# A minibinder against a Chloroflexota glycosyltransferase

The target was a glycosyltransferase family 4 protein from a Chloroflexota bacterium, possibly a single domain of it: MASFAANDERSDFWLFVGRLSAYKRADIAVRAFNDIGMRLLVVGEGRERGALERMASENVVFTGRADDATLRSLLASARGLVFPAEDDFGIVCAEALASGAPVVALAAGGIFDIVRDGDEGVLVDVPEPRAFAEGVLRAERARFEPKALRDSARRFDVSRFRERVRAIVDDAREKGRAR

The starting design was a 66-residue helical minibinder: MMTIEEIARAFYATLEEYAEKSGNLAAARGMREIFESAERPGNRPLMAAILILLQQELARVKREQQ

Folding the sequences together gives this model.
């Protein structure tokens, strides 16, 4: 009987999650995974779905949108999340870390608040398929530990909670004074 | 709550219909491979998630055939 690799607790797929619009750059993820041949599950809907499906090799599977519970289950089991777009707020990246999935993301925008290269995943310098393919392979070699990623993600909950509470309190005080 | 056996039975029945209705054998094979790699004790939430996604895709295909 063949023994299993050290990643048996991770399932045999990577994730892209988001709207299938041009600016989310699922095309980069699809082309990167065409090249390296690993399984990619593309979770989302959008105008570009037809074109993305036509460019995808058989290892890339499209599923449509996922509700929160389904997404949490996917993130808890995926080998990692690929996030090729520049985005002001990478909440799905933070959710991936909180679920124990490493992140391979474009080194731009708000991602620097979430992912430190080598700690929670891999930061890719350019939005190009070859660069992301190499980033995924680098993440695979690093063998990130899910518990360590979840531990790292606790910092987001505390910071955001405090900011949200302060904003709610400040807004209530302003409305009371404006009367 | 569905057992692992019930989830698997539903998945393969849904997969058969999806392959027939969509004609997309590559996507069907991909979904099958993902499910089979997830099919083990303790992995019920993932198996359920994959089933839900496949059911959603079958529903989409049926709507497109109207």
């Amino acid at each position: 009987m063949a023994s299993f690799a050290a990643n048996d607790e991770r399932s045999d797929f990577w994730l892209f999650v988001g709207r299938l619009s041009a600016y989310k750059r699922a095309d980069i993820a699809v082309r990167a995974f065409n090249d390296i041949g690993m399984r990619l599950l593309v979770v989302g809907e959008g105008r570009e779905r037809g074109a993305l499906e036509r460019m995808a090799s058989e290892n890339v599977v499209f599923t449509g949108r996922a509700d929160d519970a389904t997404l949490r289950s996917l993130l808890a089991s995926a080998r990692g999340l690929v996030f090729p777009a520049e985005d002001d707020f990478g909440i799905v990246c933070a959710e991936a870390l909180a679920s124990g999935a490493p992140v391979v993301a474009l080194a731009a925008g708000g991602i620097f608040d979430i992912v430190r290269d080598g700690d929670e995943g891999v930061l890719v310098d350019v939005p190009e398929p070859r660069a992301f393919a190499e980033g995924v392979l680098r993440a695979e070699r690093a063998r990130f530990e899910p518990k360590a990623l979840r531990d790292s993600a606790r910092r987001f909950d505390v910071s955001r909670f405090r900011e949200r509470v302060r904003a709610i309190v400040d807004d209530a005080r302003e409305k009371g004074r404006a009367r | 709550m569905m057992t692992i056996e019930e989830i698997a039975r539903a998945f393969y029945a849904t997969l058969e219909e999806y392959a027939e209705k969509s004609g997309n054998l590559a996507a069907a094979r991909g979904m099958r491979e993902i499910f089979e790699s997830a099919e083990r004790p303790g992995n019920r939430p993932l198996m359920a998630a994959i089933l839900i996604l496949l059911q959603q895709e079958l529903a989409r295909v049926k709507r497109e055939q109207q």

The site on the target combined a nonpolar surface, including F13, L41, V61 and L74, with a backbone-rich loop running from T63 to A66. Around it lay polar residues such as T70 and S77 and charged ones such as R10, R39, E45, R49 and E58. The binder met this surface with its second and third helices.

All structures and binding effects described here are model predictions, not experimental findings. Each design was made by mutating the best design so far and was compared with it.

## The nonpolar surface and its surroundings

Carrying A49E, the complex was predicted to be less stable than with the starting design. Binder A49, in helix 3, had rested against target T70, and with glutamate there the binder could no longer be placed reliably. Alanine lets a helix approach closely, so the longer, charged side chain may have lacked room.

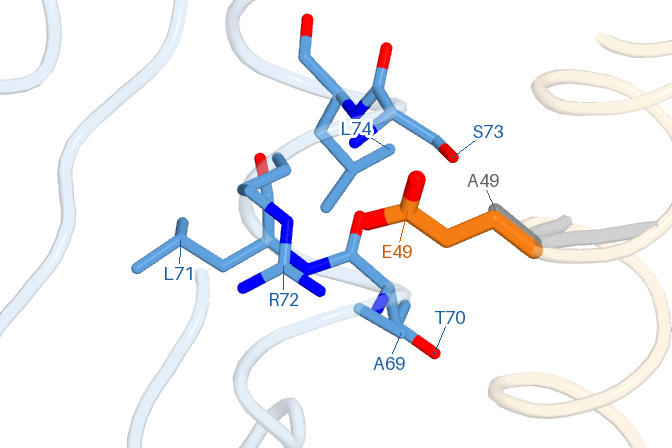
A49E overlaid on the earlier pose near target T70, S73 and L74, with the old side chain in gray, the new one in orange and target residues in blue. Here and below, any dashes link polar atoms that lie close in one sampled model; some don't hold up in repeat predictions, and the text doesn't count them.

Against the target, the L46Q form was expected to perform worse than the starting design. Binder L46, also in helix 3, had nestled against target F13, L74 and S77, whereas the mutant had no dependable pose. Glutamine is similar to leucine in size, but its amide needs hydrogen-bond partners, which this largely nonpolar patch probably supplied poorly.

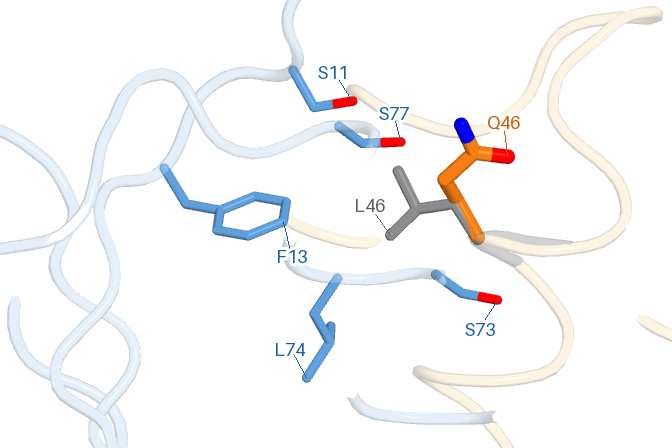
L46Q overlaid on the earlier pose beside target F13, L74 and S77.

The pair A49E+R60N weakened the predicted interaction. Binder R60, in helix 3, had stood near target R49, so asparagine might have relieved a repulsion between positive charges. However, the alanine against target T70 was again replaced, and the binding pose was again uncertain. Since A49E had done this alone, the design revealed little about R60N.

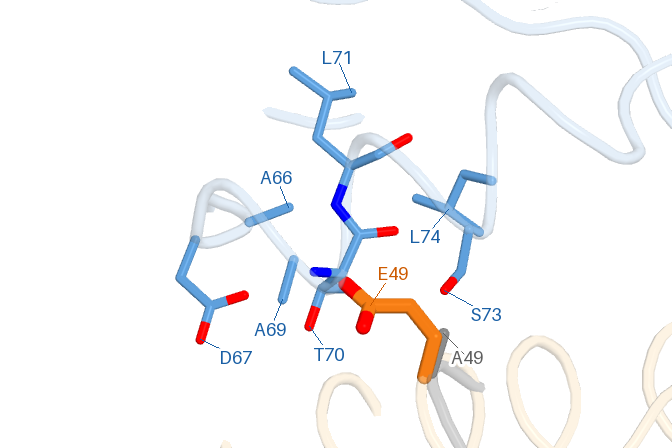
A49E, from the design that also carried R60N, overlaid on the earlier pose near target T70 and L74.

With E16A+Q55E, the modelled complex appeared less stable than the starting one and had no well-defined arrangement. Neither binder E16, in helix 1, nor Q55, in helix 3, had touched the target consistently, so the contacts did not explain the result. Neither mutation was tested separately.

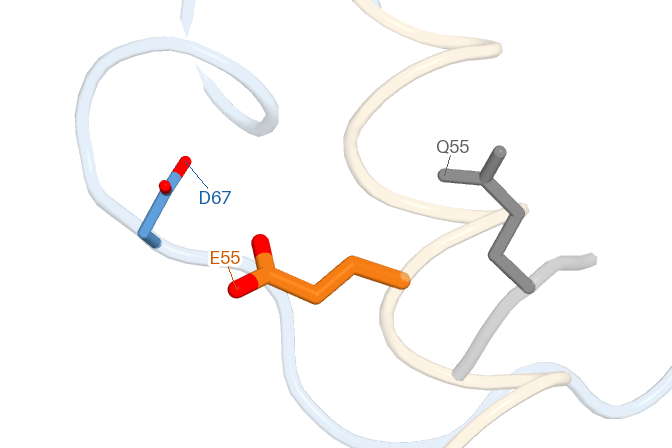
Q55E overlaid on the earlier pose, with target D67.

The I34D form was predicted to bind less well than the starting design. Binder I34, in helix 2, had lain against target F13 and V61, and with aspartate no reliable pose emerged. Burying a carboxylate against such residues strips it of water and offers little in return, a likely reason for the loss. None of these designs displaced the starting sequence.

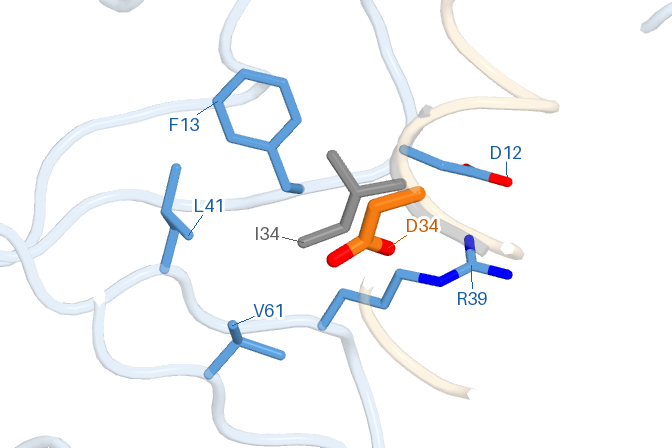
I34D overlaid on the earlier pose among target F13, L41 and V61.

## The rim from target R10 to R39

The mutation E33Y strengthened the predicted interaction. Binder E33, in helix 2, had formed a salt bridge with target R39. Tyrosine instead lay against that arginine and made a hydrogen bond to target D12. An aromatic ring can cover an arginine side chain while its hydroxyl reaches another partner, which may have outweighed the lost charge pair in this setting. This became the best design so far.

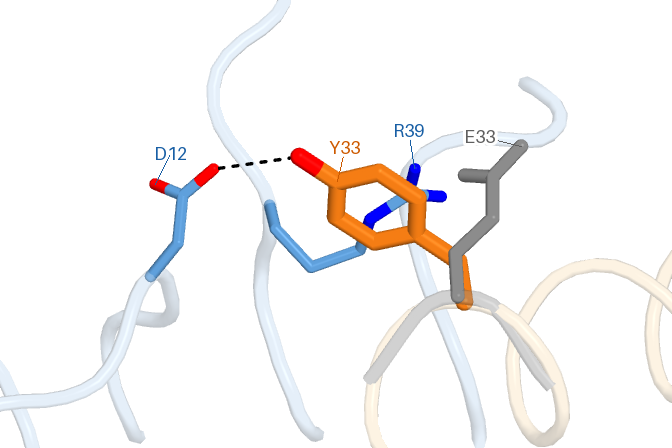
E33Y with target D12 and R39.

Adding P41K gave a complex predicted to be far more stable than that of the E33Y design. Binder P41, in helix 2, had made no lasting contact with the target, whereas lysine formed a hydrogen bond to the backbone of target R10. Elsewhere, binder N43 gained a hydrogen bond to target S77, binder M31 packed against target T63 and binder Y33 against target D12, while binder I34 lost contact with target V61.

Lysine's reach and the removal of proline's backbone constraint could both have contributed, since the changes extended well beyond the mutated residue. E33Y+P41K was carried forward as the best design so far.

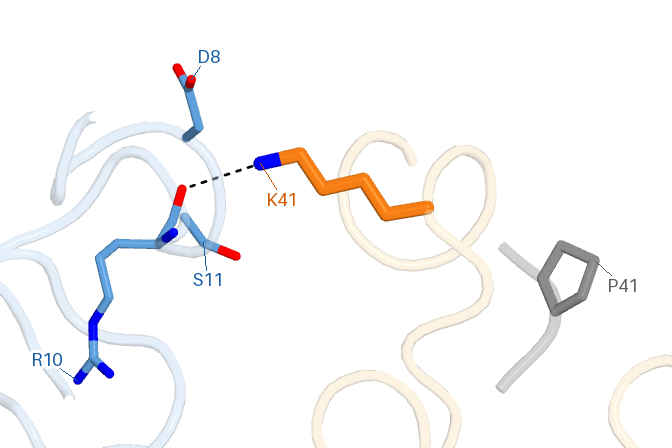
P41K near target D8, R10 and S11, with the old binder overlaid on the new pose.

## Across the middle and along the edges

Against the target, the Q56F form was predicted to perform far worse than the best design so far. Binder Q56, in helix 3, had made a hydrogen bond to the backbone of target R65. Phenylalanine found no steady contact, and binder M31 also lost its packing against target T63. The exposed loop backbone apparently needed a polar partner, which a phenyl ring could not provide.

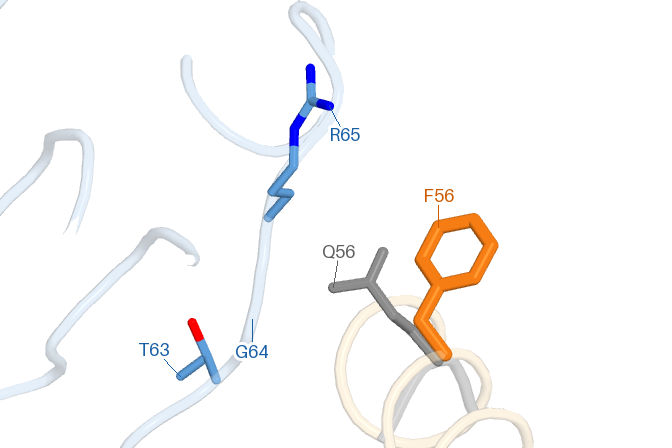
Q56F beside target T63, G64 and R65.

Introducing G30I greatly weakened the predicted interaction. Binder G30, in helix 2, had only grazed target R39 and V61, and with isoleucine the binder could not be positioned with confidence. A large branched side chain may have been hard to accommodate in this background, where binder Y33, one helical turn away, already lay against target R39.

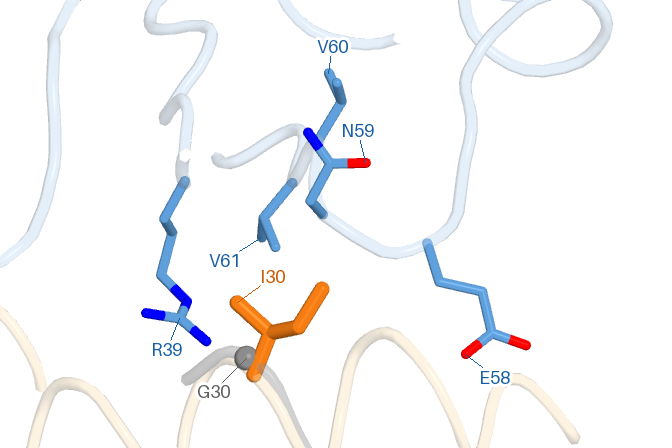
G30I overlaid on the earlier pose near target R39, N59 and V61.

Carrying L46E+L53E, the computed complex appeared far less stable than that of the best design so far. In helix 3, binder L46 had contacted target F13 and S77, and binder L53 had packed among target T63, A66, T70 and L74. With both replaced, no credible pose remained. Placing charges in these packed positions was probably costly, consistent with L46Q, although the two contributions could not be separated.

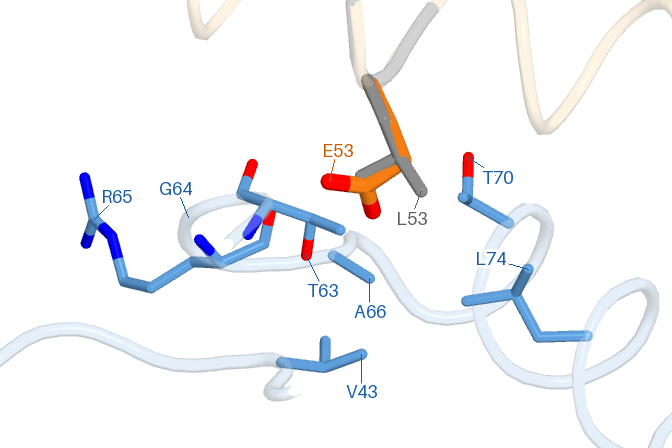
L53E, from the design that also carried L46E, overlaid on the earlier pose among target T63, A66, T70 and L74.

The A26M form was expected to bind far less well than the best design so far. Binder A26, in helix 2, had sat against target E58. Methionine kept that contact and also reached target S57, so the contacts alone did not account for the decline. A long nonpolar side chain may have been a poor match for this polar edge.

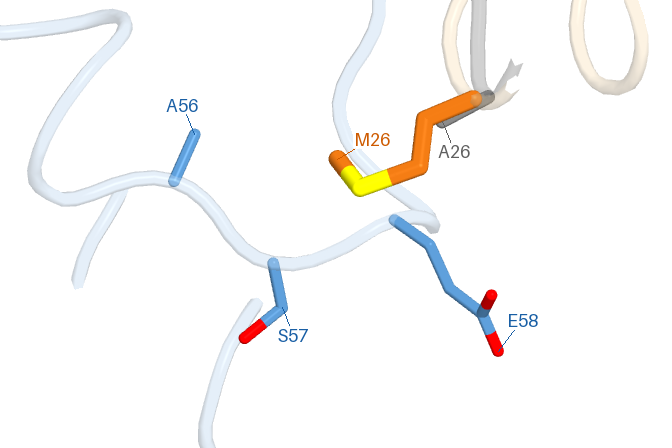
A26M beside target A56, S57 and E58.

## The polar margins

The conservative mutation E57D weakened the predicted interaction considerably. Binder E57, in helix 3, had formed a salt bridge with target R49 and packed against target T63, despite lying near the negative target E45. Aspartate kept both the salt bridge and the unfavorable neighbor, but lost the contact with T63, as did binder M31. Charge alone was evidently insufficient, and glutamate's extra methylene probably helped it fit.

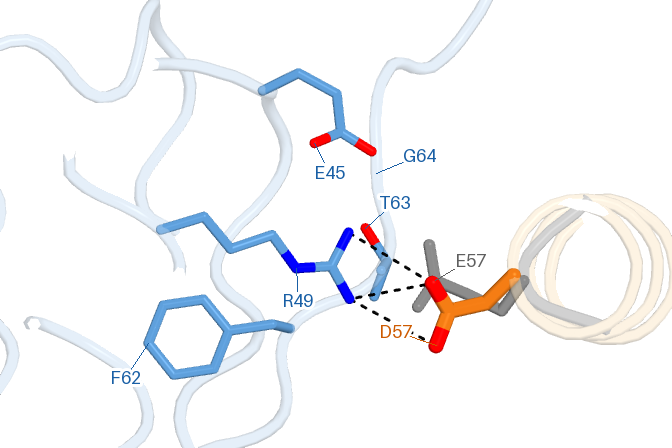
E57D with target E45, R49 and T63.

With E57K, the modelled complex was far less stable than that of the best design so far, and its pose was uncertain. Lysine might have paired with target E45, but it removed the acid that had engaged target R49 and put a positive charge in its place. Together, the two mutations at binder position 57 suggested that both length and negative charge mattered.

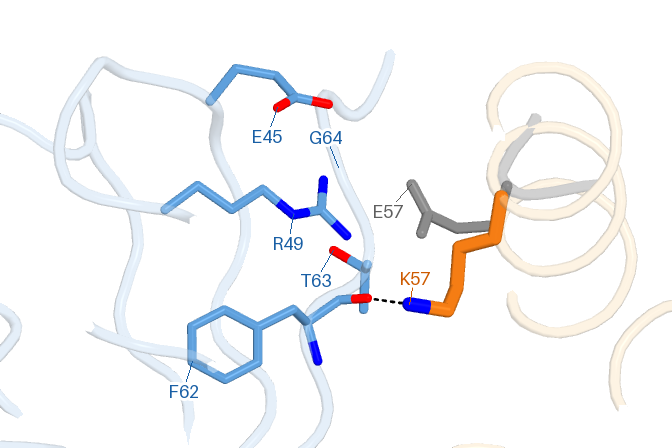
E57K overlaid on the earlier pose near target E45, R49 and T63.

Against the target, the A27L+N43M form performed far worse in the prediction than the best design so far. Binder A27, in helix 2, had brushed target V61, and leucine made only glancing contact with target R49, V61 and F62. In the binder loop before helix 3, methionine replaced the hydrogen bond from N43 to target S77 with simple packing. Binder S37 gained a hydrogen bond to target D12. Either the added bulk or the lost bond could have been responsible, and E33Y+P41K remained the best design so far.

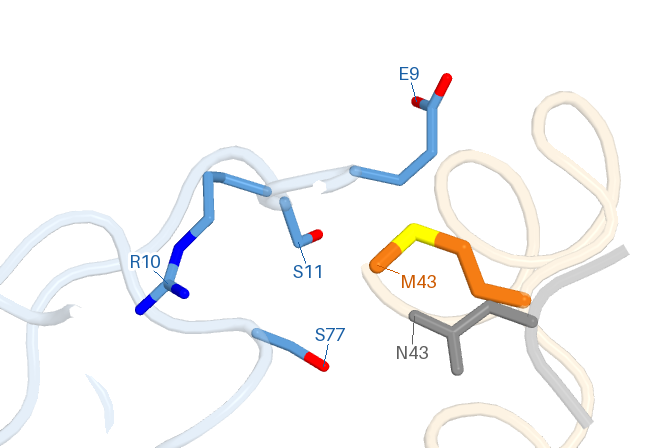
N43M, from the design that also carried A27L, near target R10, S11 and S77.

The pair G30I+Y33E strengthened the predicted interaction relative to the best design so far. Where binder G30 had scarcely met the target, isoleucine now packed against target N59 and V61. Restoring glutamate at binder position 33 gave up the contacts with target D12, but recovered the salt bridge to target R39 and kept packing against it. Binder A27 settled against target V61, while binder M31, I34 and L53 lost contacts with target T63, R39 and A66, respectively.

G30I had fared very poorly beside Y33, so its effect depended on its neighbor. One reasonable inference is that flexible glutamate left room that the tyrosine ring had denied it. Y33E was not tested alone in this background, so the gain belonged to the pair, and both mutations were kept.

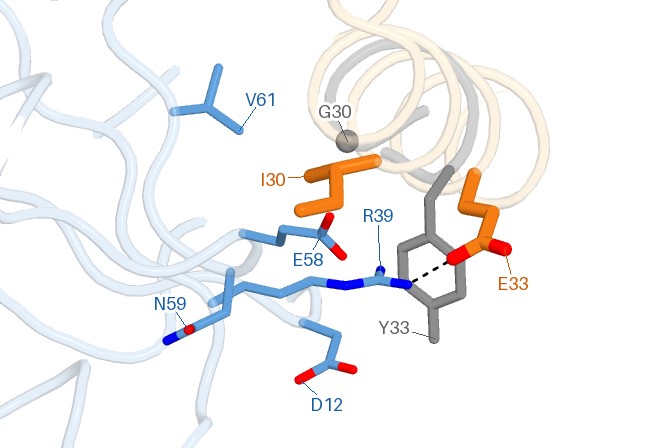
G30I+Y33E with target D12, R39, N59 and V61.

## The resulting interface

The best design overall differed from the start by G30I+P41K, position 33 having returned to glutamate. It had a confidently modelled interface and was predicted to bind far better than the starting design.

Its sequence was: MMTIEEIARAFYATLEEYAEKSGNLAAARIMREIFESAERKGNRPLMAAILILLQQELARVKREQQ

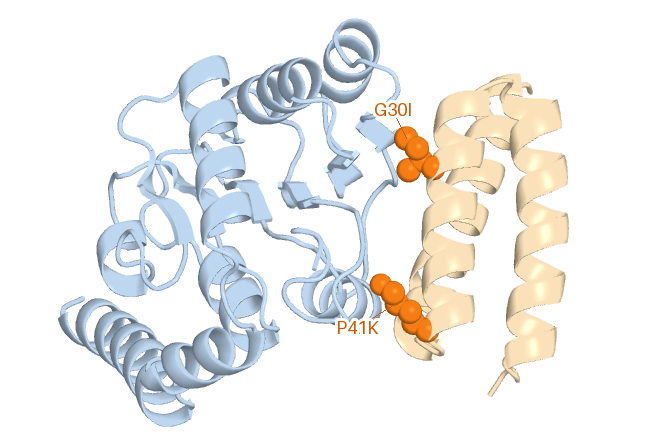
The whole final complex, with the target in pale blue, the binder in pale orange and the side chains that differ from the start as orange spheres.

For this target, the predictions favored nonpolar side chains at binder positions 34, 46 and 53, covering target F13, L41 and L74 and their neighbors, with small alanines at binder positions 26 and 49. Isoleucine at binder position 30 was favored against target V61 when paired with E33, but not with Y33.

Around that core, they favored specific polar partners: binder K41 for the backbone of target R10, binder Q56 for the backbone of target T63 and R65, and binder E33 and E57 for target R39 and R49. Binder N43, bonded to target S77, was also retained, though its role was never isolated. The predictions argued against polar or charged groups in the nonpolar core, added bulk at binder positions 26 and 49, a phenyl ring at 56, and a shorter acid or reversed charge at 57.